The binder covers a largely helical surface of the target, where nonpolar side chains lie among polar and charged ones, along with the nearby N-terminal loop. The target is a DUSAM domain-containing protein from Myxococcaceae, possibly just one domain of it, and the binder is a nanobody.

Target sequence: MPDQRDWDAVSDLDRDLRNGTALEITEELRDLLRRTAVDVAIPAAEAERALQREADAATLTTEVARRIREGSRRLSRALTESTRRQEAGDMNGARQALRDAQAVEVVPLYVDIAQIQLESLDGD

Starting nanobody: QVQLVESGGGLVQAEGSLRLSCLVSGDVSSPRLMGWYRQAPGKQREFVARIFGDDFIDYADSVRGRFTISKDNSKKTLYLQMGSLQPEDTAVYYCRLLSGGDYWGQGTQVTVSS

This is the structural model for those sequences.
């Protein structure tokens, strides 16, 4: 299960990198990136290779943060559109909005939230 | 296990205000979608407001501009500030949390009199 503190930490590091702060490779950072890479479906072997060099670890940090941010925005837009269609009486369209977002999503937590919401609509 | 407990409901006159609270208990360390739903007598439960992370807030059209959702992570509490209340806002209000599971509170009654 993802941890919000981990996701906040990696997002802060990405912001620091964009602002010109160099990434300090510590064991604590390695552990953070190992956990958060798995959270966003980056293979563990790929994450381990990235941790061998500072430049690759910075790229990994940015990619993890990107998946978190873009996945959150994608899910949020799908929920808004699904609700709009449901309020208009278009239940098939409401489901399709969630399925379309789910079909392109790689982050397991966001896939799961969309699935639970889909099942909630089917139970009506 | 995760439990949600709503409070702050009651009887209020039209144009009045109420603040609902939803206390989250249990181990919820994961990112989560939280929201408020309501159910009036004889009607289906309907969406009111939702919040995801720090960046996304959404409202049903019927409450946009009158209600404000917010959260305080240190208190594990979700809020709904309800203003300009009308009789059609009368309902049982439910807190919902989605994070690996789907959790609902027991509800709190809001009654808006003319």

Numbering runs sequentially along each chain, without an antibody scheme. Every structure, gain, loss and tie here is computed rather than measured. Changes are always in the binder, and the residues they touch are the target's.

## Candidate 1

Q: CDR1's Ser29 hydrogen-bonds to target Gln4, backbone to backbone, and CDR2's Phe56 rests on Ser76. What comes of histidine in place of Ser29 and glutamine in place of Phe56?

A: Predicted stability is about the same, so the start remains the working design. His29 keeps the backbone bond, which needs no particular side chain, and touches Arg5. Gln56 hydrogen-bonds to Ser76, but binder Ser30 loses its bond to Pro2, perhaps offsetting these additions.

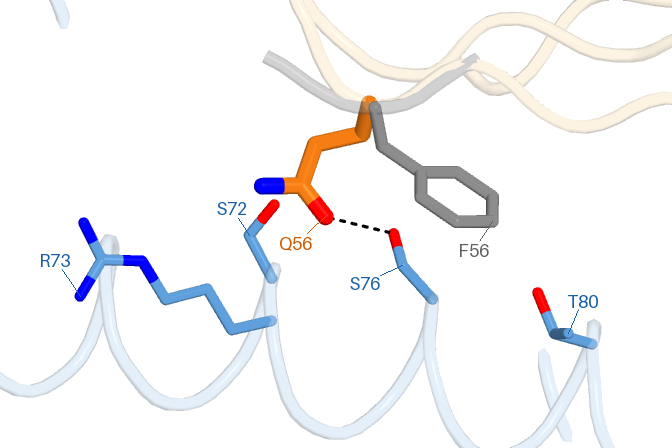
Glutamine in place of Phe56 near target Ser76 and Thr80, with the old side chain gray, the new one orange and target residues blue. These views use one predicted model apiece and draw its polar contacts as dashes; the text goes by what most predictions agree on, which may be fewer bonds.

## Candidate 2

Q: In CDR2, Arg50 lies against target Leu79 and hydrogen-bonds to Thr83, while Phe52 contacts Ser72, Leu75, Tyr110 and Ile113. What about leucine in place of Arg50 and asparagine in place of Phe52?

A: The predicted loss is large, and no reliable pose emerges. Removing a hydrogen-bond donor and an aromatic ring together may leave CDR2 poorly anchored.

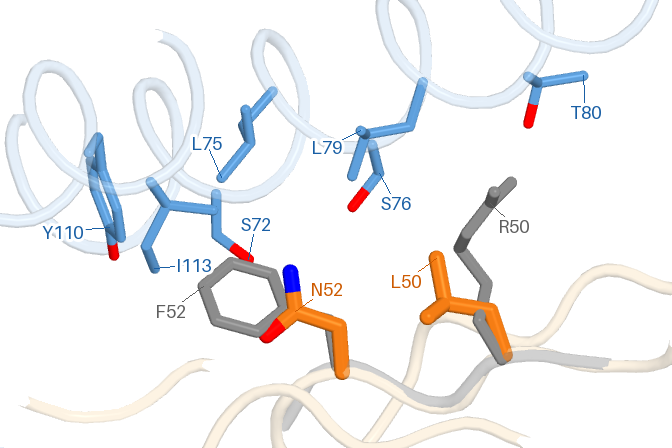
Leucine in place of Arg50 and asparagine in place of Phe52, laid onto the earlier pose near target Leu75, Leu79 and Tyr110.

## Candidate 3

Q: Arg50 still meets target Leu79 and Thr83, and CDR3's Asp102 touches Ile116. How do isoleucine in place of Arg50 and tryptophan in place of Asp102 fare?

A: They are predicted to destabilize the complex greatly. The binder sits differently, with Ile50 grazing Leu79 and Ile113, and Trp102 against Gln86 and Leu121. Isoleucine, like leucine, lacks arginine's reach and hydrogen bonding, which may matter.

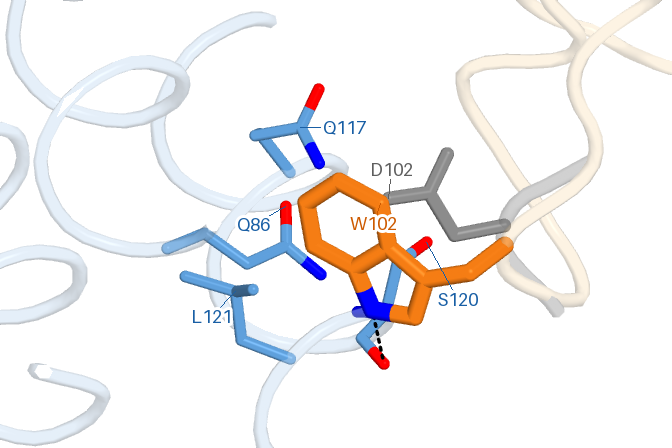
Tryptophan in place of Asp102 near target Gln86 and Leu121, with the old binder laid onto the new pose.

## Candidate 4

Q: CDR1's Leu33 contacts target Leu79 and Ile113, and CDR2's Asp58 hydrogen-bonds to Thr80. What follows from lysine in place of Leu33 and glutamate in place of Asp58?

A: A large predicted loss follows. In a different pose, Lys33 hydrogen-bonds to Gln117 and Ser120 and forms a salt bridge with Asp124, while Glu58 bonds to Thr83. Lysine's charge probably suits leucine's nonpolar site poorly.

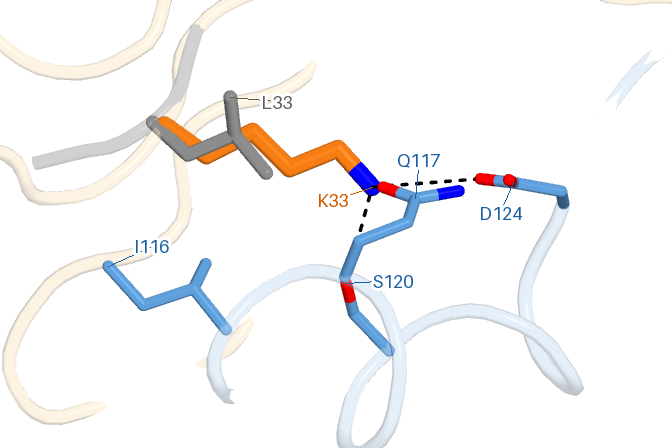
Lysine in place of Leu33 near target Gln117, Ser120 and Asp124, with the old binder laid onto the new pose.

## Candidate 5

Q: CDR1's Ser30 hydrogen-bonds to the backbone of target Pro2, and Phe56 rests on Ser76. What do aspartate in place of Ser30 and tyrosine in place of Phe56 do?

A: Predicted stability falls sharply. Tyr56 adds a hydrogen bond to Thr80, but Asp30 merely touches Gln4, and binder Pro31 leaves Pro2, Gln4 and Trp7. Aspartate cannot donate serine's hydrogen bond, so a disturbed CDR1 is a plausible cause.

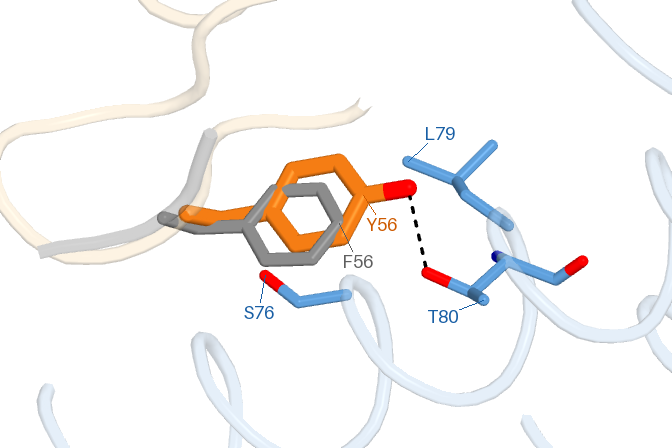
Tyrosine in place of Phe56 near target Ser76, Leu79 and Thr80.

## Candidate 6

Q: Leu33 meets target Leu79 and Ile113, and CDR3's Arg96 hydrogen-bonds to Gln117. What happens with tyrosine in place of Leu33 and phenylalanine in place of Arg96?

A: This candidate brings a large predicted loss and no dependable pose. The rings may crowd the interface, and phenylalanine cannot replace arginine's hydrogen bond.

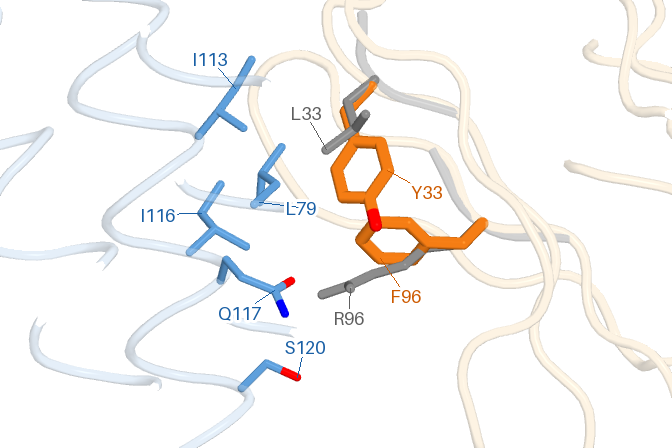
Tyrosine in place of Leu33 and phenylalanine in place of Arg96, laid onto the earlier pose near target Leu79, Ile113 and Gln117.

## Candidate 7

Q: Phe52 spans target Ser72, Leu75, Tyr110 and Ile113, and Asp58 bonds to Thr80. What about isoleucine in place of Phe52 and glutamate in place of Asp58?

A: The pair is predicted to destabilize the complex severely. The pose shifts, Ile52 contacts only Leu75 and Ser76, Glu58 hardly reaches Thr80, and CDR1 loses contacts. Even changes that preserve polarity and charge may spoil the fit.

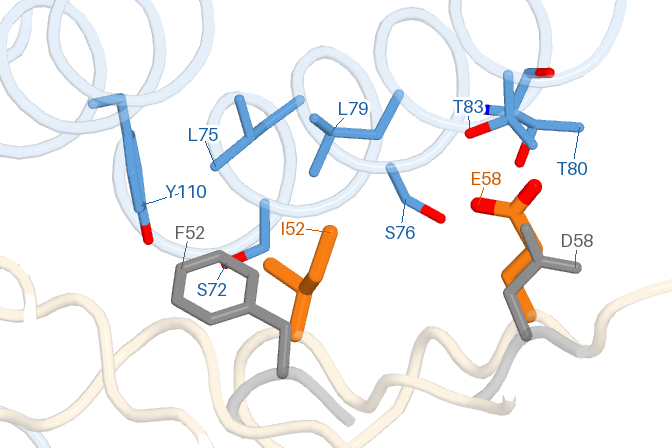
Isoleucine in place of Phe52 and glutamate in place of Asp58 near target Leu75, Ser76 and Thr80.

## Candidate 8

Q: Phe56 rests on target Ser76, while CDR3's Gly100 only brushes Met1, Leu109 and Ile116. What results from tyrosine in place of Phe56 and arginine in place of Gly100?

A: The result is a predicted gain, and this becomes the working design. Tyr56 adds contact with Leu79 and hydrogen bonds to Thr80, which binder Asp58 releases. Arg100 lies against Met1 and Leu109 and forms a salt bridge with Asp112. Its long chain plausibly fills space that glycine leaves empty, though neither change is tested alone.

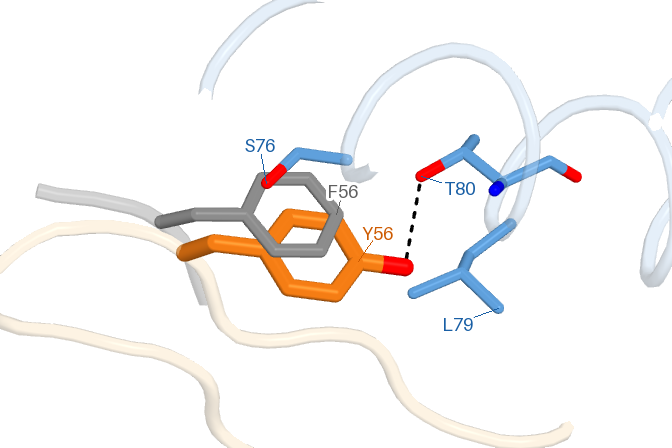
Tyrosine in place of Phe56 beside target Ser76, Leu79 and Thr80.

## Candidate 9

Q: Ser30 bonds to target Pro2, and Phe52 sits among Ser72, Leu75, Tyr110 and Ile113. How do tryptophan in place of Ser30 and tyrosine in place of Phe52 fare?

A: There is a large predicted loss, with no trustworthy pose. Tryptophan may be too bulky, or tyrosine's hydroxyl may be unwelcome in a mostly nonpolar patch.

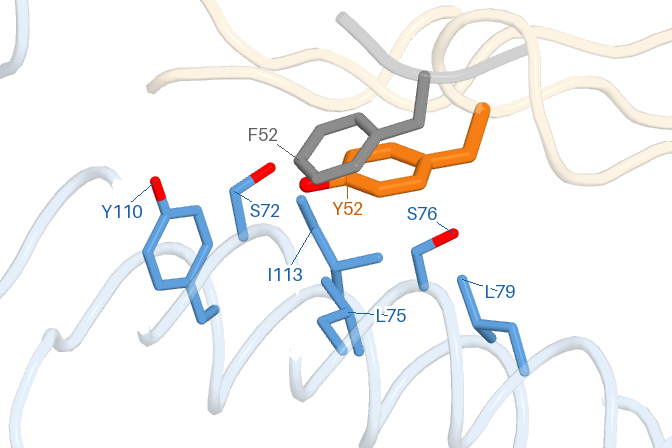
Tyrosine in place of Phe52 near target Leu75, Tyr110 and Ile113.

## Candidate 10

Q: Phe52 occupies that same patch, and CDR3's Gly101 scarcely touches target Ile116. What comes of glutamine in place of Phe52 and methionine in place of Gly101?

A: They are predicted to destabilize the complex. The pose shifts, with Gln52 touching Ser72 and hydrogen-bonding to Gln4, while Met101 finds no lasting partner. Lost nonpolar packing at position 52 may be responsible.

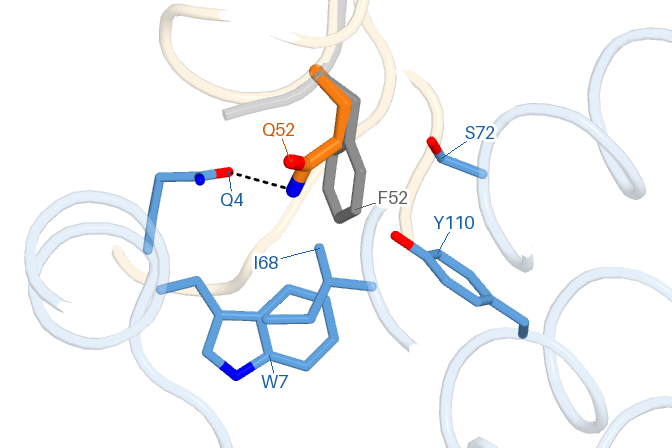
Glutamine in place of Phe52 near target Gln4 and Ser72, with the old binder laid onto the new pose.

## Candidate 11

Q: Pro31 nestles against target Pro2, Gln4, Trp7 and Leu109, and Tyr56 engages Ser76, Leu79 and Thr80. What do glycine in place of Pro31 and proline in place of Tyr56 do?

A: They produce a steep predicted loss. The binder shifts, Gly31 only skims Gln4, and Pro56 only skims Arg73. Both changes remove packing surface, and glycine probably loosens CDR1, whose bonds to Pro2 and Gln4 disappear.

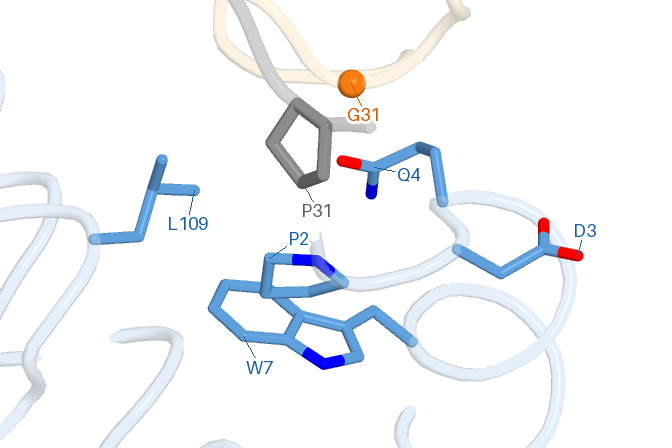
Glycine in place of Pro31 near target Pro2, Gln4, Trp7 and Leu109.

## Candidate 12

Q: Phe52 lies in the patch around target Leu75, and CDR3's Ser99 lightly touches Leu109, Asp112, Ile113 and Ile116. What about histidine in place of Phe52 and aspartate in place of Ser99?

A: The predicted loss is large, and the pose is uncertain. Histidine may be too polar here, and Asp99 could repel target Asp112.

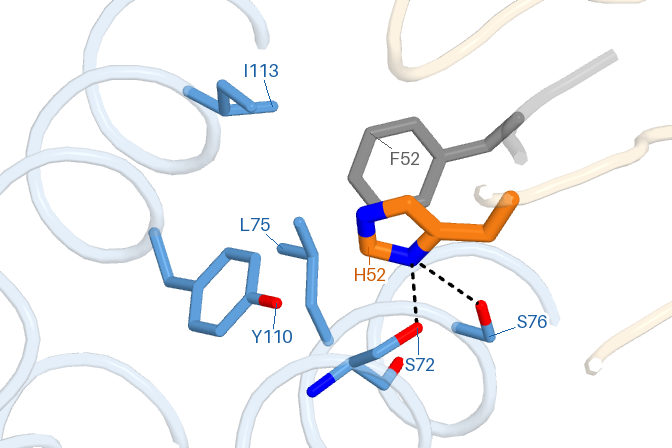
Histidine in place of Phe52 near target Leu75, Tyr110 and Ile113.

## Candidate 13

Q: Phe52 contacts target Ser72, Leu75, Tyr110 and Ile113, while neighbouring Gly53 has no steady partner. What follows from methionine in place of Phe52 and serine in place of Gly53?

A: These changes are predicted to stabilize the complex, and both enter the working design. Met52 contacts Ser72, Leu75 and Ser76, giving up Tyr110 and Ile113, and Ser53's backbone hydrogen-bonds to Gln4. Binder Arg50 gains a bond to Ser76's backbone and loses that to Thr83. Flexible, nonpolar methionine may let CDR2 settle where branched isoleucine does not, but serine could equally account for the gain.

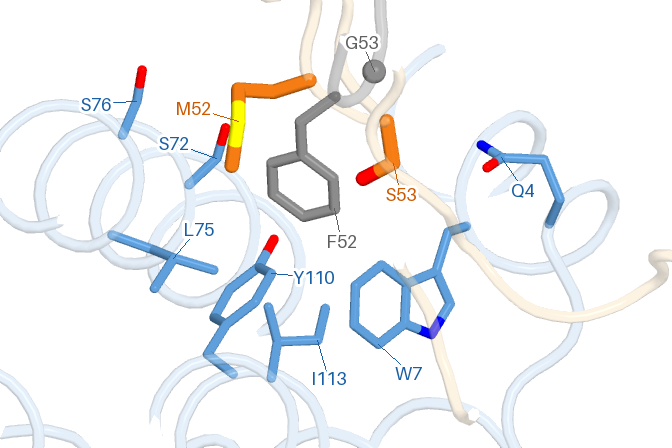
Methionine in place of Phe52 and serine in place of Gly53 near target Gln4, Ser72, Leu75 and Ser76.

## Candidate 14

Q: CDR2's Asp54 hydrogen-bonds to target Ser72 and forms a salt bridge with Arg73, and Asp102 touches Ile116. What happens with tyrosine in place of Asp54 and glutamate in place of Asp102?

A: A large loss is predicted. Tyr54 lies against Ser11 and Ile68, Glu102 bonds to Ser120, and Ser53 loses its bond to Gln4. The new contacts probably cannot repay the missing charge pair.

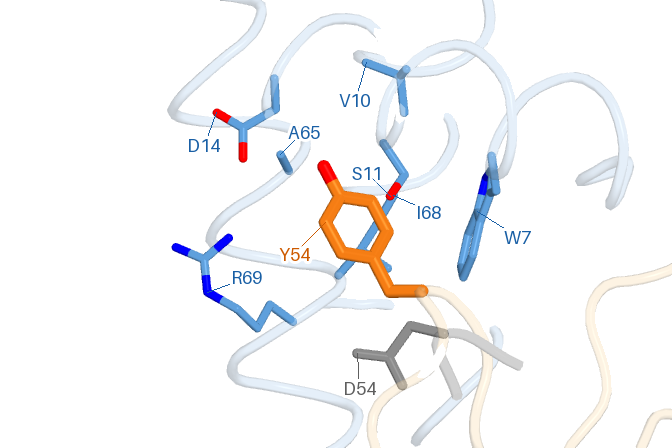
Tyrosine in place of Asp54 near target Ser11 and Ile68.

## Candidate 15

Q: Met52 contacts target Ser72, Leu75 and Ser76, and Tyr56 now rests on Arg73 and Ser76. How do phenylalanine in place of Met52 and aspartate in place of Tyr56 fare?

A: They are predicted to destabilize the complex heavily. Phe52 regains its original contacts and Asp56 hydrogen-bonds to Ser76, but Arg50 loses its own bonds there. Since earlier working designs carry Phe52, suspicion falls more on the short, charged Asp56.

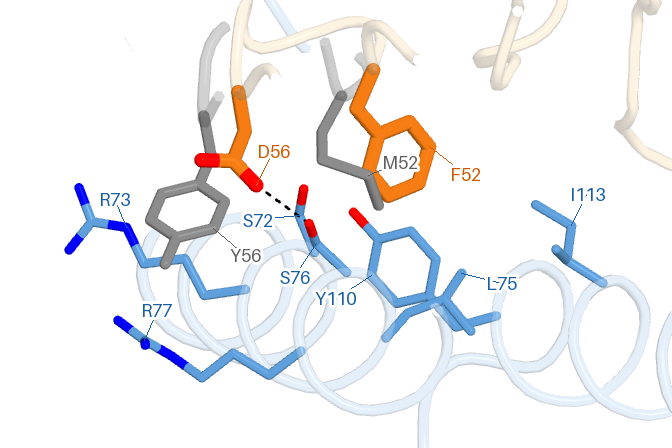
Phenylalanine in place of Met52 and aspartate in place of Tyr56 near target Leu75, Ser76 and Tyr110.

## Candidate 16

Q: Pro31 touches target Pro2, Asp3, Gln4, Trp7 and Leu109, while Ser99 grazes Leu109, Ile113 and Ile116. What comes of threonine in place of Pro31 and tryptophan in place of Ser99?

A: Again the predicted loss is large. Thr31 hardly meets Gln4, Trp99 rests on Met1, and Ser30's bond to Pro2 is gone. As with glycine, losing proline's rigid ring may unseat CDR1.

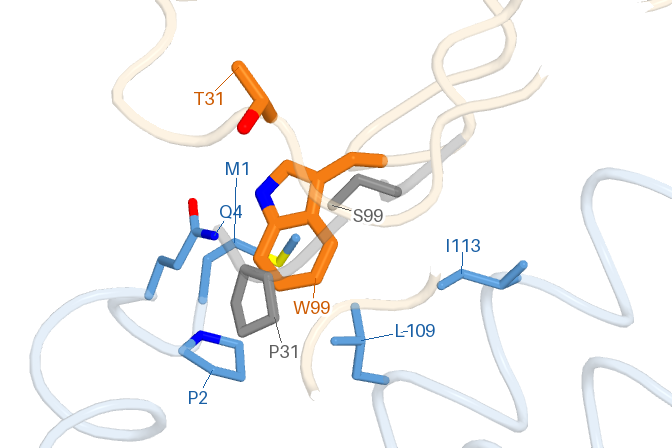
Threonine in place of Pro31 and tryptophan in place of Ser99 near target Met1, Gln4 and Leu109, with the old binder laid onto the new pose.

## What the target wants

Candidate 13 is the best overall, carrying Met52, Ser53, Tyr56 and Arg100, with a large predicted gain over the start and a confidently modelled interface.

Final nanobody: QVQLVESGGGLVQAEGSLRLSCLVSGDVSSPRLMGWYRQAPGKQREFVARIMSDDYIDYADSVRGRFTISKDNSKKTLYLQMGSLQPEDTAVYYCRLLSRGDYWGQGTQVTVSS

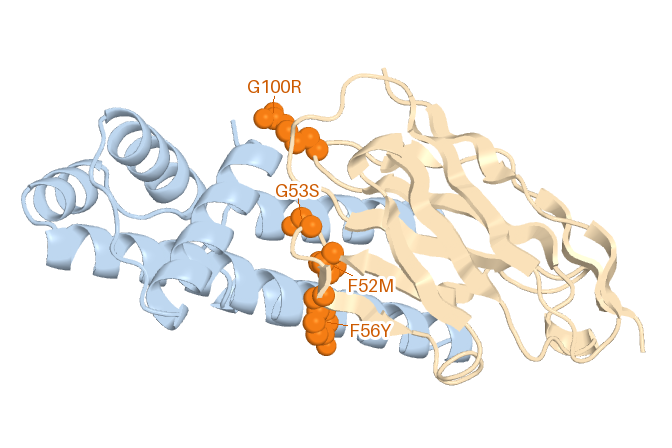
The final complex, with the target pale blue, the binder pale orange and side chains that differ from the start as orange spheres.

Because changes come in pairs, preferences at single positions remain inferences. In CDR1, the predictions favor a small hydrogen-bond donor, Ser30, and rigid Pro31 against the target's N-terminal loop and Trp7.

In CDR2, they favor long, polar Arg50 bonding to target Ser76 and Thr80, and methionine or phenylalanine at 52 against Leu75. Alongside these, Ser53 bonds to Gln4, acidic Asp54 pairs with Arg73, Tyr56 covers Ser76, and short Asp58 bonds to Thr80. Framework Phe47 rests on target Thr83.

In CDR3, they favor Arg96 bonding to target Gln117, nonpolar Leu98 against Ile113 and Ile116, and long Arg100 against Met1 and Leu109, although its salt bridge is absent from the final model.

The predictions argue against polar side chains at binder position 52, short nonpolar ones at 50, lysine or tyrosine at 33, aspartate or proline at 56, and replacing Ser30, Pro31 or Asp54. New hydrogen bonds and salt bridges seem to be worth little when they come with a displaced pose.